User: The target is an RTX toxin-activating lysine-acyltransferase from Rhodobacterales: MTDQKGTFPTVDAQTFASVMGQAVWLMAMSKDHRELPIKTVEELLSPAILLKQFRLYSQGKQPLAFVIWASVSDEIKARLDSGGKLQELTEWRSGANIVVVECISPLHPADTFIEKFMASAQEAQANA

The starting binder is an antibody Fv: VH: EVQLVQSGAEVKKPGASVKVSCKASGYTDIFDALHWVRQAPGQGLEWIGGITLDDGQTIYRRKFQGRVTMTADTSTSTVYMELSSLRSEDTAVYYCARRYKSALGYWGQGTLVTVSS VL: DVQVTQSPSSLSASVGDRVTITCRSSQSLYFPGGRQLLSWYLHKPGKAPQLLIYEASNRASGVPDRFSGSGSGTDFTLTISSLQPEDFATYYCMQSYQYPRTFGQGTKVEIK

Folding the sequences together gives this model.
Amino acid sequence: MTDQKGTFPTVDAQTFASVMGQAVWLMAMSKDHRELPIKTVEELLSPAILLKQFRLYSQGKQPLAFVIWASVSDEIKARLDSGGKLQELTEWRSGANIVVVECISPLHPADTFIEKFMASAQEAQANA
Amino acid sequence: EVQLVQSGAEVKKPGASVKVSCKASGYTDIFDALHWVRQAPGQGLEWIGGITLDDGQTIYRRKFQGRVTMTADTSTSTVYMELSSLRSEDTAVYYCARRYKSALGYWGQGTLVTVSS
Amino acid sequence: DVQVTQSPSSLSASVGDRVTITCRSSQSLYFPGGRQLLSWYLHKPGKAPQLLIYEASNRASGVPDRFSGSGSGTDFTLTISSLQPEDFATYYCMQSYQYPRTFGQGTKVEIK
């Protein structure tokens, strides 16, 4: 499979499976996530991986944390602030508000990786 | 128990640089971050920036961008903050603080930096 | 940047009084998981700041139960139910929703 014009990357099946496997492994180790229904993989992990709206933190080859984020409109942010969920793929890129949707961090406090992610995201916005 | 020990007071001339150290003990997680906060005489608290210990990732308040550099030495659990091109308004007590949850839970004793002609 | 504004800037009170300080944010500080990323600090001259309340309503370890925090979204309150002699200090709120971290201007609580 080649890029449409040779300049755009494609997500190959092996890369998708590798990232998904690591995310699910972290979920299985996490008290907060191990009891979630398997449909969570389709509803949360698949969109994040397809859109490349995640950050996988590792130490060597060992996954440590998986941060899922979205860039949302004010309207969608208000819904999330009220405990709602993203409902359609288009909502994940609906605006400029960067939000952490989920953080899977069984070995270290989630705030550790949320802070690293937010610092990177806000630095990228300031430079854009 | 978390403990942060900072280097001693400094007196500097305008235009000079100062480097303040903050040694942390009690770390069990190399992904923790330290933040720097200052208070000038008669003023409130002002956040300067932060650094993560594992990779030295930094973020600075825009006002200090270009004048502040933070570095970390994971082997000694020590963070440094260097402020250059000092001005009289940089006279302040400089604190390092370690994250607790989303807050600044553990604070160093403070380092007085005096900038005078 | 997210701005936080405290009210009042200063107040005079007697030992035993109930004291209320407010902090208002320029935008919501809600974070997924029901968290409100606002913290409260006590600061006395010559001492390091001390964390009192994290995430709007949680007392830090060792903080007396006369200190309580409440609020959500943009409006937050620190309450001291019965002011003690050691509570005369300056109080700050800080938002940690985004970088840069920002503090309120402070509220000085003075003996009447």

Where do they meet?

Expert: The site includes the target helix from Asp111 to Glu123, the strand around Val100, and another helix bearing Lys77 and Asp81. Binder residues carry H: or L: for the heavy or light chain, target residues have no prefix, and numbering is sequential along each chain. All structures and effects on binding are computed, with none tested experimentally. Each mutant is built on and compared with the reference, the best design so far.

User: What does H:Asp54 to Tyr do?

Expert: This CDR-H2 aspartate forms a salt bridge with Lys116. The predicted effect is strongly negative. The mutant has no reliable modeled pose, plausibly because a neutral ring cannot replace the charge pairing.

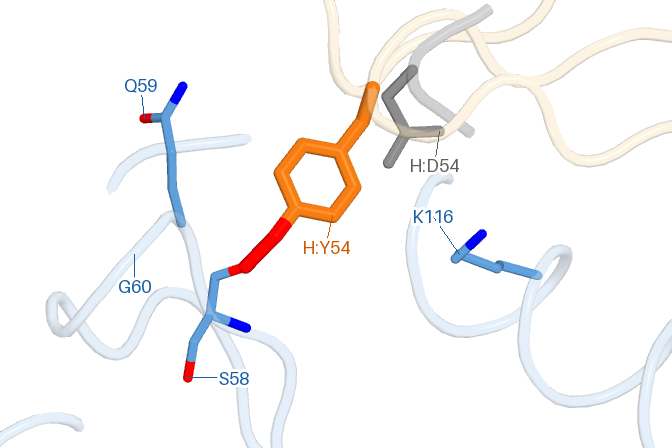
H:Asp54 to Tyr, with the old side chain gray, the new one orange, and target residues Ser58, Gln59, Gly60 and Lys116 blue. These views use one predicted model apiece and draw its polar contacts as dashes; the text goes by what most predictions agree on, which may be fewer bonds.

User: And L:Pro32 to Ile?

Expert: The proline, in CDR-L1, only grazes Val100. The mutation is predicted to stabilize the complex, and this mutant becomes the reference. Isoleucine lies against Val100, Val101 and Glu102, while L:Tyr30 gains contact with Gly83. The branched hydrophobic side chain probably covers the strand better than proline's compact ring.

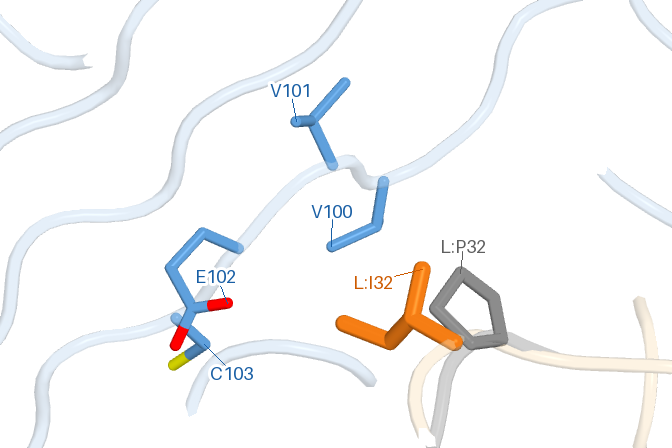
L:Pro32 to Ile beside target residues Val100 through Cys103.

User: What about H:Arg99 to Tyr together with L:Tyr30 to Ile?

Expert: H:Arg99, in CDR-H3, forms a salt bridge with Asp111, hydrogen-bonds to Thr112 and touches Glu115. L:Tyr30, in CDR-L1, rests on Leu80, Asp81 and Gly83. The pair is predicted to destabilize the complex severely, and no dependable pose emerges. Removing a positive charge from an acidic patch is a plausible cause, though this mutant cannot separate the mutations.

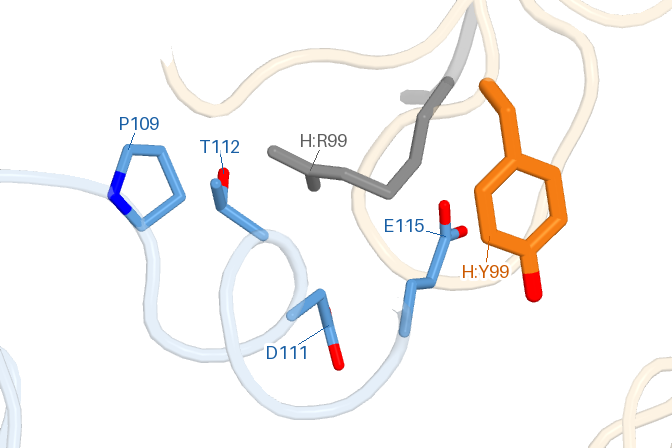
H:Arg99 to Tyr, overlaid on the reference pose near Asp111, Thr112 and Glu115.

User: How does H:Phe31 to Gln fare?

Expert: This CDR-H1 ring nestles among Gln59, Leu64, His108 and Phe113. Replacing it has a large negative predicted effect. The binder cannot be placed with confidence, which suggests that a flexible amide is a poor substitute in this largely hydrophobic and aromatic patch.

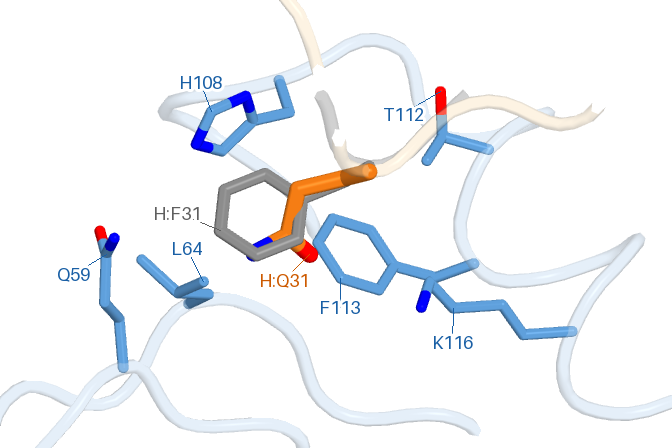
H:Phe31 to Gln among target residues including Leu64, His108 and Phe113.

User: What happens with L:Ser28 to Lys?

Expert: The serine, in CDR-L1, sits against Asp81. Here the predicted effect is negative. Lysine finds no lasting partner despite the nearby acid. L:Tyr30 also loses contact with Gly83, and L:Phe31 with Val100, so the longer side chain may unsettle the loop.

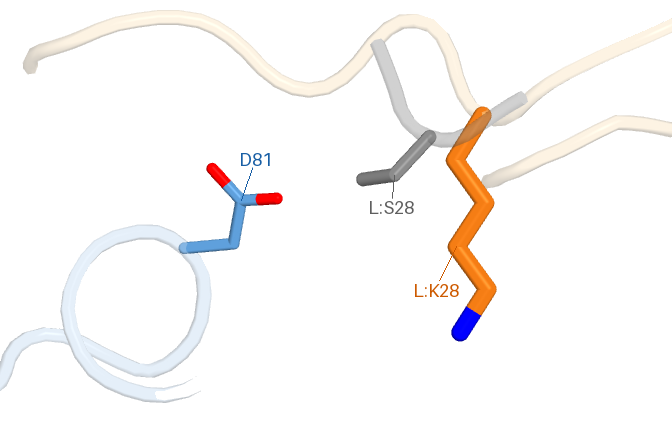
L:Ser28 to Lys beside the target's Asp81.

User: And L:Tyr30 to Gly?

Expert: The ring covers Leu80, Asp81 and Gly83. The predicted effect is roughly neutral, and the reference stays. Glycine merely brushes Lys77 and Asp81, so the ring's packing seems to add little overall. That also points toward H:Arg99 as the costlier loss in the earlier pair, although isoleucine need not behave like glycine.

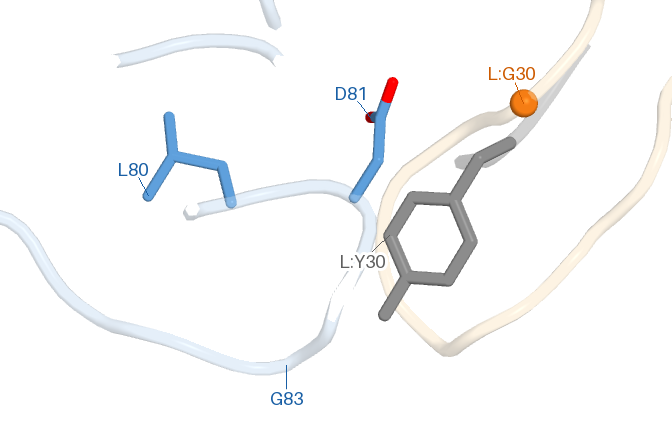
L:Tyr30 to Gly with Leu80, Asp81 and Gly83 of the target.

User: What does L:Gln27 to Arg do?

Expert: This CDR-L1 glutamine makes glancing contact with Lys77. The mutation is predicted to destabilize the complex. Arginine puts a positive charge near that lysine, making repulsion the likely reason.

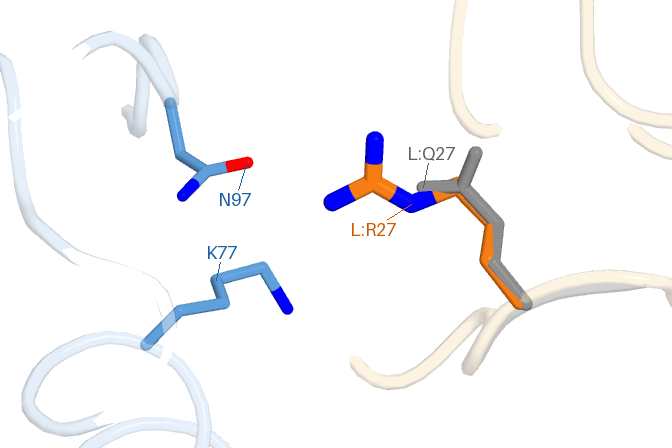
L:Gln27 to Arg near target residues Lys77 and Asn97.

User: How about H:Asp54 to Ile?

Expert: The aspartate pairs with Lys116, and the predicted effect of replacing it is again strongly negative. No trustworthy pose results. Since aromatic and aliphatic replacements fare alike, the missing carboxylate is probably what matters.

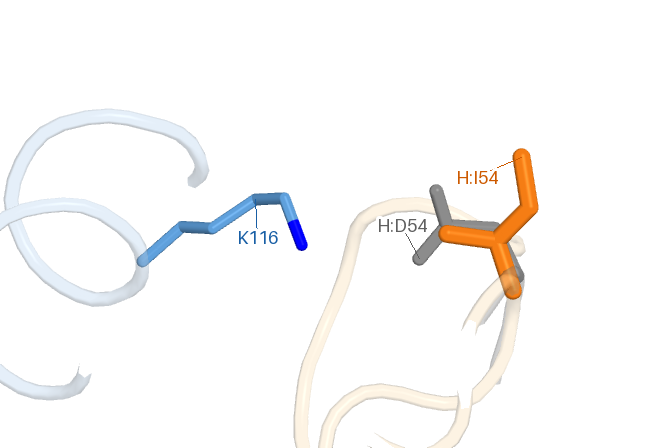
H:Asp54 to Ile beside the target's Lys116.

User: And H:Gln57 to Ser?

Expert: This CDR-H2 glutamine hydrogen-bonds to Ser120 and to Lys116, including its backbone. Serine is predicted to destabilize the complex greatly. The pose is too uncertain to assign contacts, but serine may be too short to make those bonds.

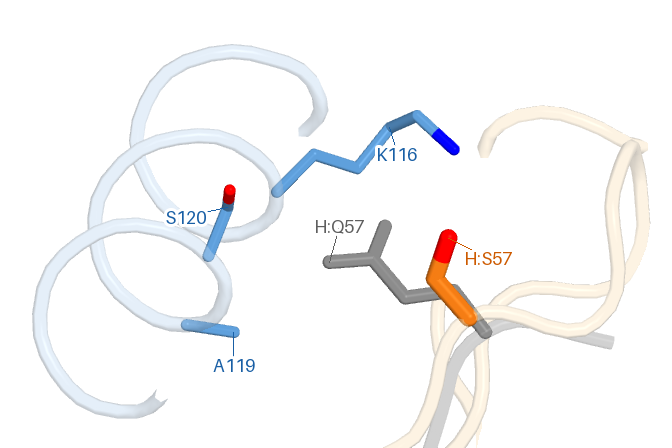
H:Gln57 to Ser near target residues Lys116, Ala119 and Ser120.

User: What if L:Ser28 to Asp is combined with L:Tyr99 to Arg?

Expert: L:Ser28 touches Asp81. L:Tyr99, in CDR-L3, lies on Met118 and Ala119, and its backbone hydrogen-bonds to Gln122. Together the mutations have a strongly negative predicted effect, leaving no convincing pose. Aspartate could repel Asp81, and arginine could suit the nonpolar patch poorly. Either or both may be responsible.

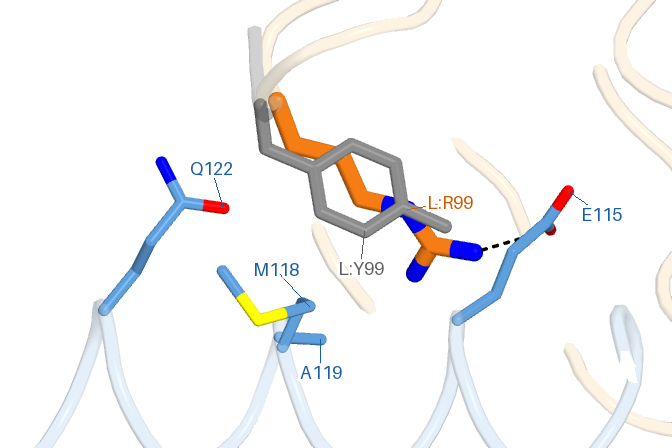
L:Tyr99 to Arg with target residues Glu115, Met118, Ala119 and Gln122.

User: What about H:Asp55 to Tyr?

Expert: Like its CDR-H2 neighbor, this aspartate forms a salt bridge with Lys116. The mutation is predicted to destabilize the complex sharply, and the binder's placement becomes uncertain. Lys116 appears to favor having both acids around it, though tyrosine's bulk may also interfere.

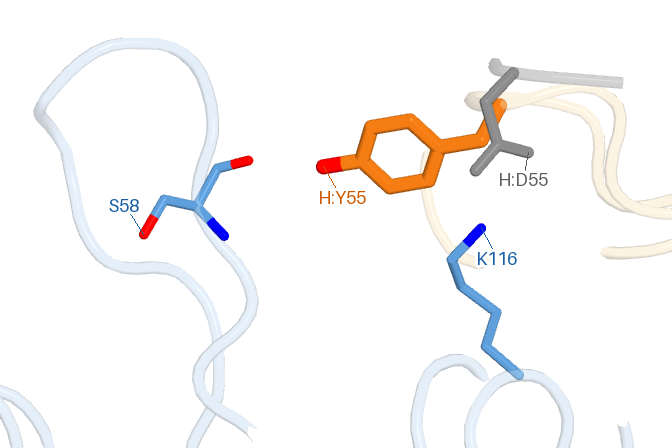
H:Asp55 to Tyr, overlaid on the reference pose near Ser58 and Lys116.

User: And L:Tyr99 to Phe?

Expert: The tyrosine contacts Met118 and Ala119, with a backbone hydrogen bond to Gln122. The predicted effect is strongly positive, making this mutant, which retains L:Ile32, the reference.

Phenylalanine settles against Glu115 and Met118. Elsewhere, the H:Phe31 backbone gains a hydrogen bond to Thr112, H:Thr52 gains one to Lys116, and H:Gln57 presses against that lysine. H:Asp32 lets go of Thr112, and L:Tyr97 loses its hydrogen bond to Lys77. Dropping the hydroxyl may let the ring fit without burying a polar group, reseating the binder along the helix.

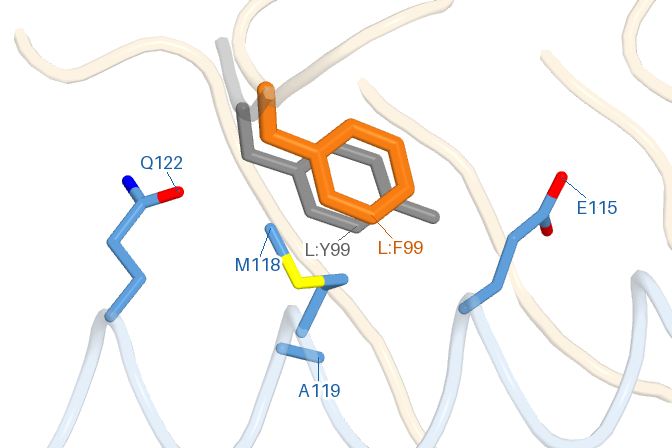
L:Tyr99 to Phe with target residues Glu115, Met118, Ala119 and Gln122.

User: How does L:Tyr30 to Lys compare?

Expert: In this reference the tyrosine touches Asp81 and Gly83. The predicted effect is negative. Lysine keeps only the Asp81 contact, and L:Ser28 loses its own contact there. Because glycine is tolerated, the cost probably comes from introducing a long, positive side chain more than from losing the ring.

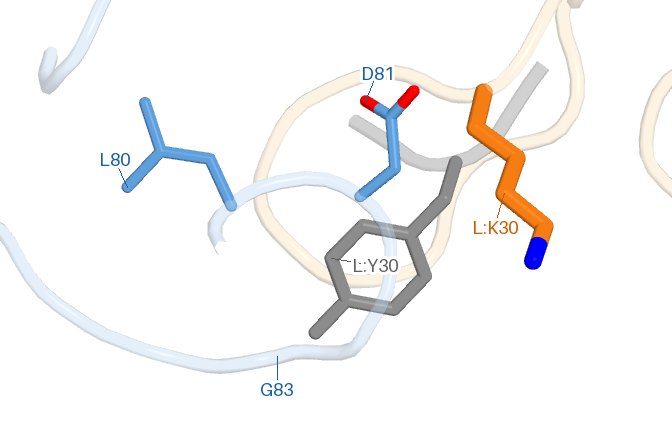
L:Tyr30 to Lys near the target's Leu80, Asp81 and Gly83.

User: What happens with H:Gln57 to Glu?

Expert: The glutamine rests on Lys116 and hydrogen-bonds to its backbone and to Ser120. Glutamate is predicted to destabilize the complex. It holds no persistent contact, the hydrogen bonds from H:Phe31 to Thr112 and H:Thr52 to Lys116 disappear, and H:Arg99 no longer lies against Glu115. H:Asp32 regains Thr112 and L:Tyr97 touches Lys77, apparently without compensating. Glutamate has the reach that serine lacks but cannot donate a side-chain hydrogen bond, so this position likely needs both properties.

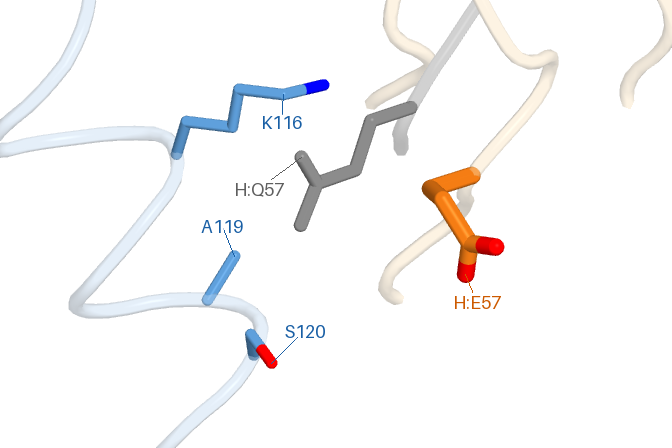
H:Gln57 to Glu beside target residues Lys116, Ala119 and Ser120.

User: And H:Asp29 to Gln with L:Gly33 to His?

Expert: H:Asp29, in CDR-H1, only skims His108 and Pro109, while L:Gly33, in CDR-L1, has no consistent target contact. The pair is predicted to stabilize the complex, and both mutations enter the reference. H:Gln29 has no regular partner, whereas L:His33 hydrogen-bonds to Glu102. That bond could explain the gain, but neither mutation is assessed alone.

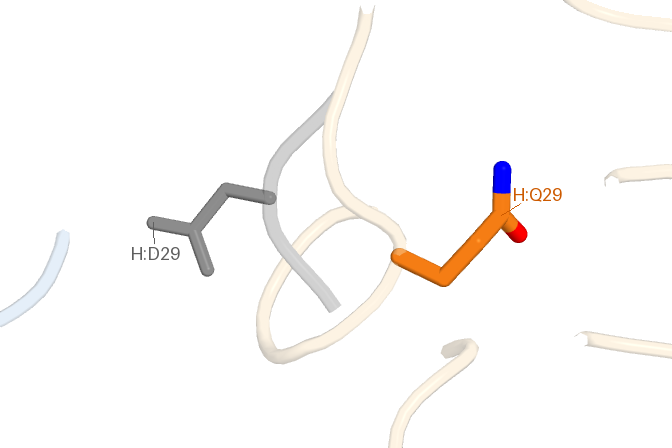
H:Asp29 to Gln, with the earlier binder overlaid on the mutant's pose and no target residue close enough to draw.

User: Which design is best overall?

Expert: The one combining L:Pro32 to Ile, L:Tyr99 to Phe, H:Asp29 to Gln and L:Gly33 to His. Relative to the start, the predicted effect is strongly positive, and the interface is modeled with confidence.

Its sequence is: VH: EVQLVQSGAEVKKPGASVKVSCKASGYTQIFDALHWVRQAPGQGLEWIGGITLDDGQTIYRRKFQGRVTMTADTSTSTVYMELSSLRSEDTAVYYCARRYKSALGYWGQGTLVTVSS VL: DVQVTQSPSSLSASVGDRVTITCRSSQSLYFIHGRQLLSWYLHKPGKAPQLLIYEASNRASGVPDRFSGSGSGTDFTLTISSLQPEDFATYYCMQSYQFPRTFGQGTKVEIK

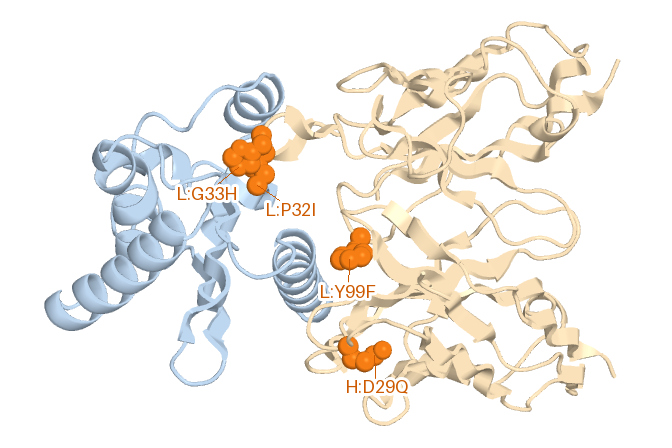
The whole final complex, with the target pale blue, the binder pale orange, and side chains that differ from the start as orange spheres.

User: So what does this target want from a binder?

Expert: The predictions favor matching the charges along the main helix: acids at H:54 and H:55 around Lys116, and probably arginine at H:99 by Asp111 and Glu115. They also favor glutamine at H:57 for its reach and hydrogen bonding. Preferred packing comes from phenylalanine at H:31 against Leu64 and Phe113, phenylalanine at L:99 against Met118, and isoleucine at L:32 on the Val100 strand. Histidine at L:33 may help, though it is supported only alongside H:Gln29.

The ring at L:30 appears dispensable. The predictions disfavor positive side chains at L:27, L:28 and L:30, hydrophobic replacements for the CDR-H2 acids, a polar amide at H:31, and a short or acidic residue at H:57.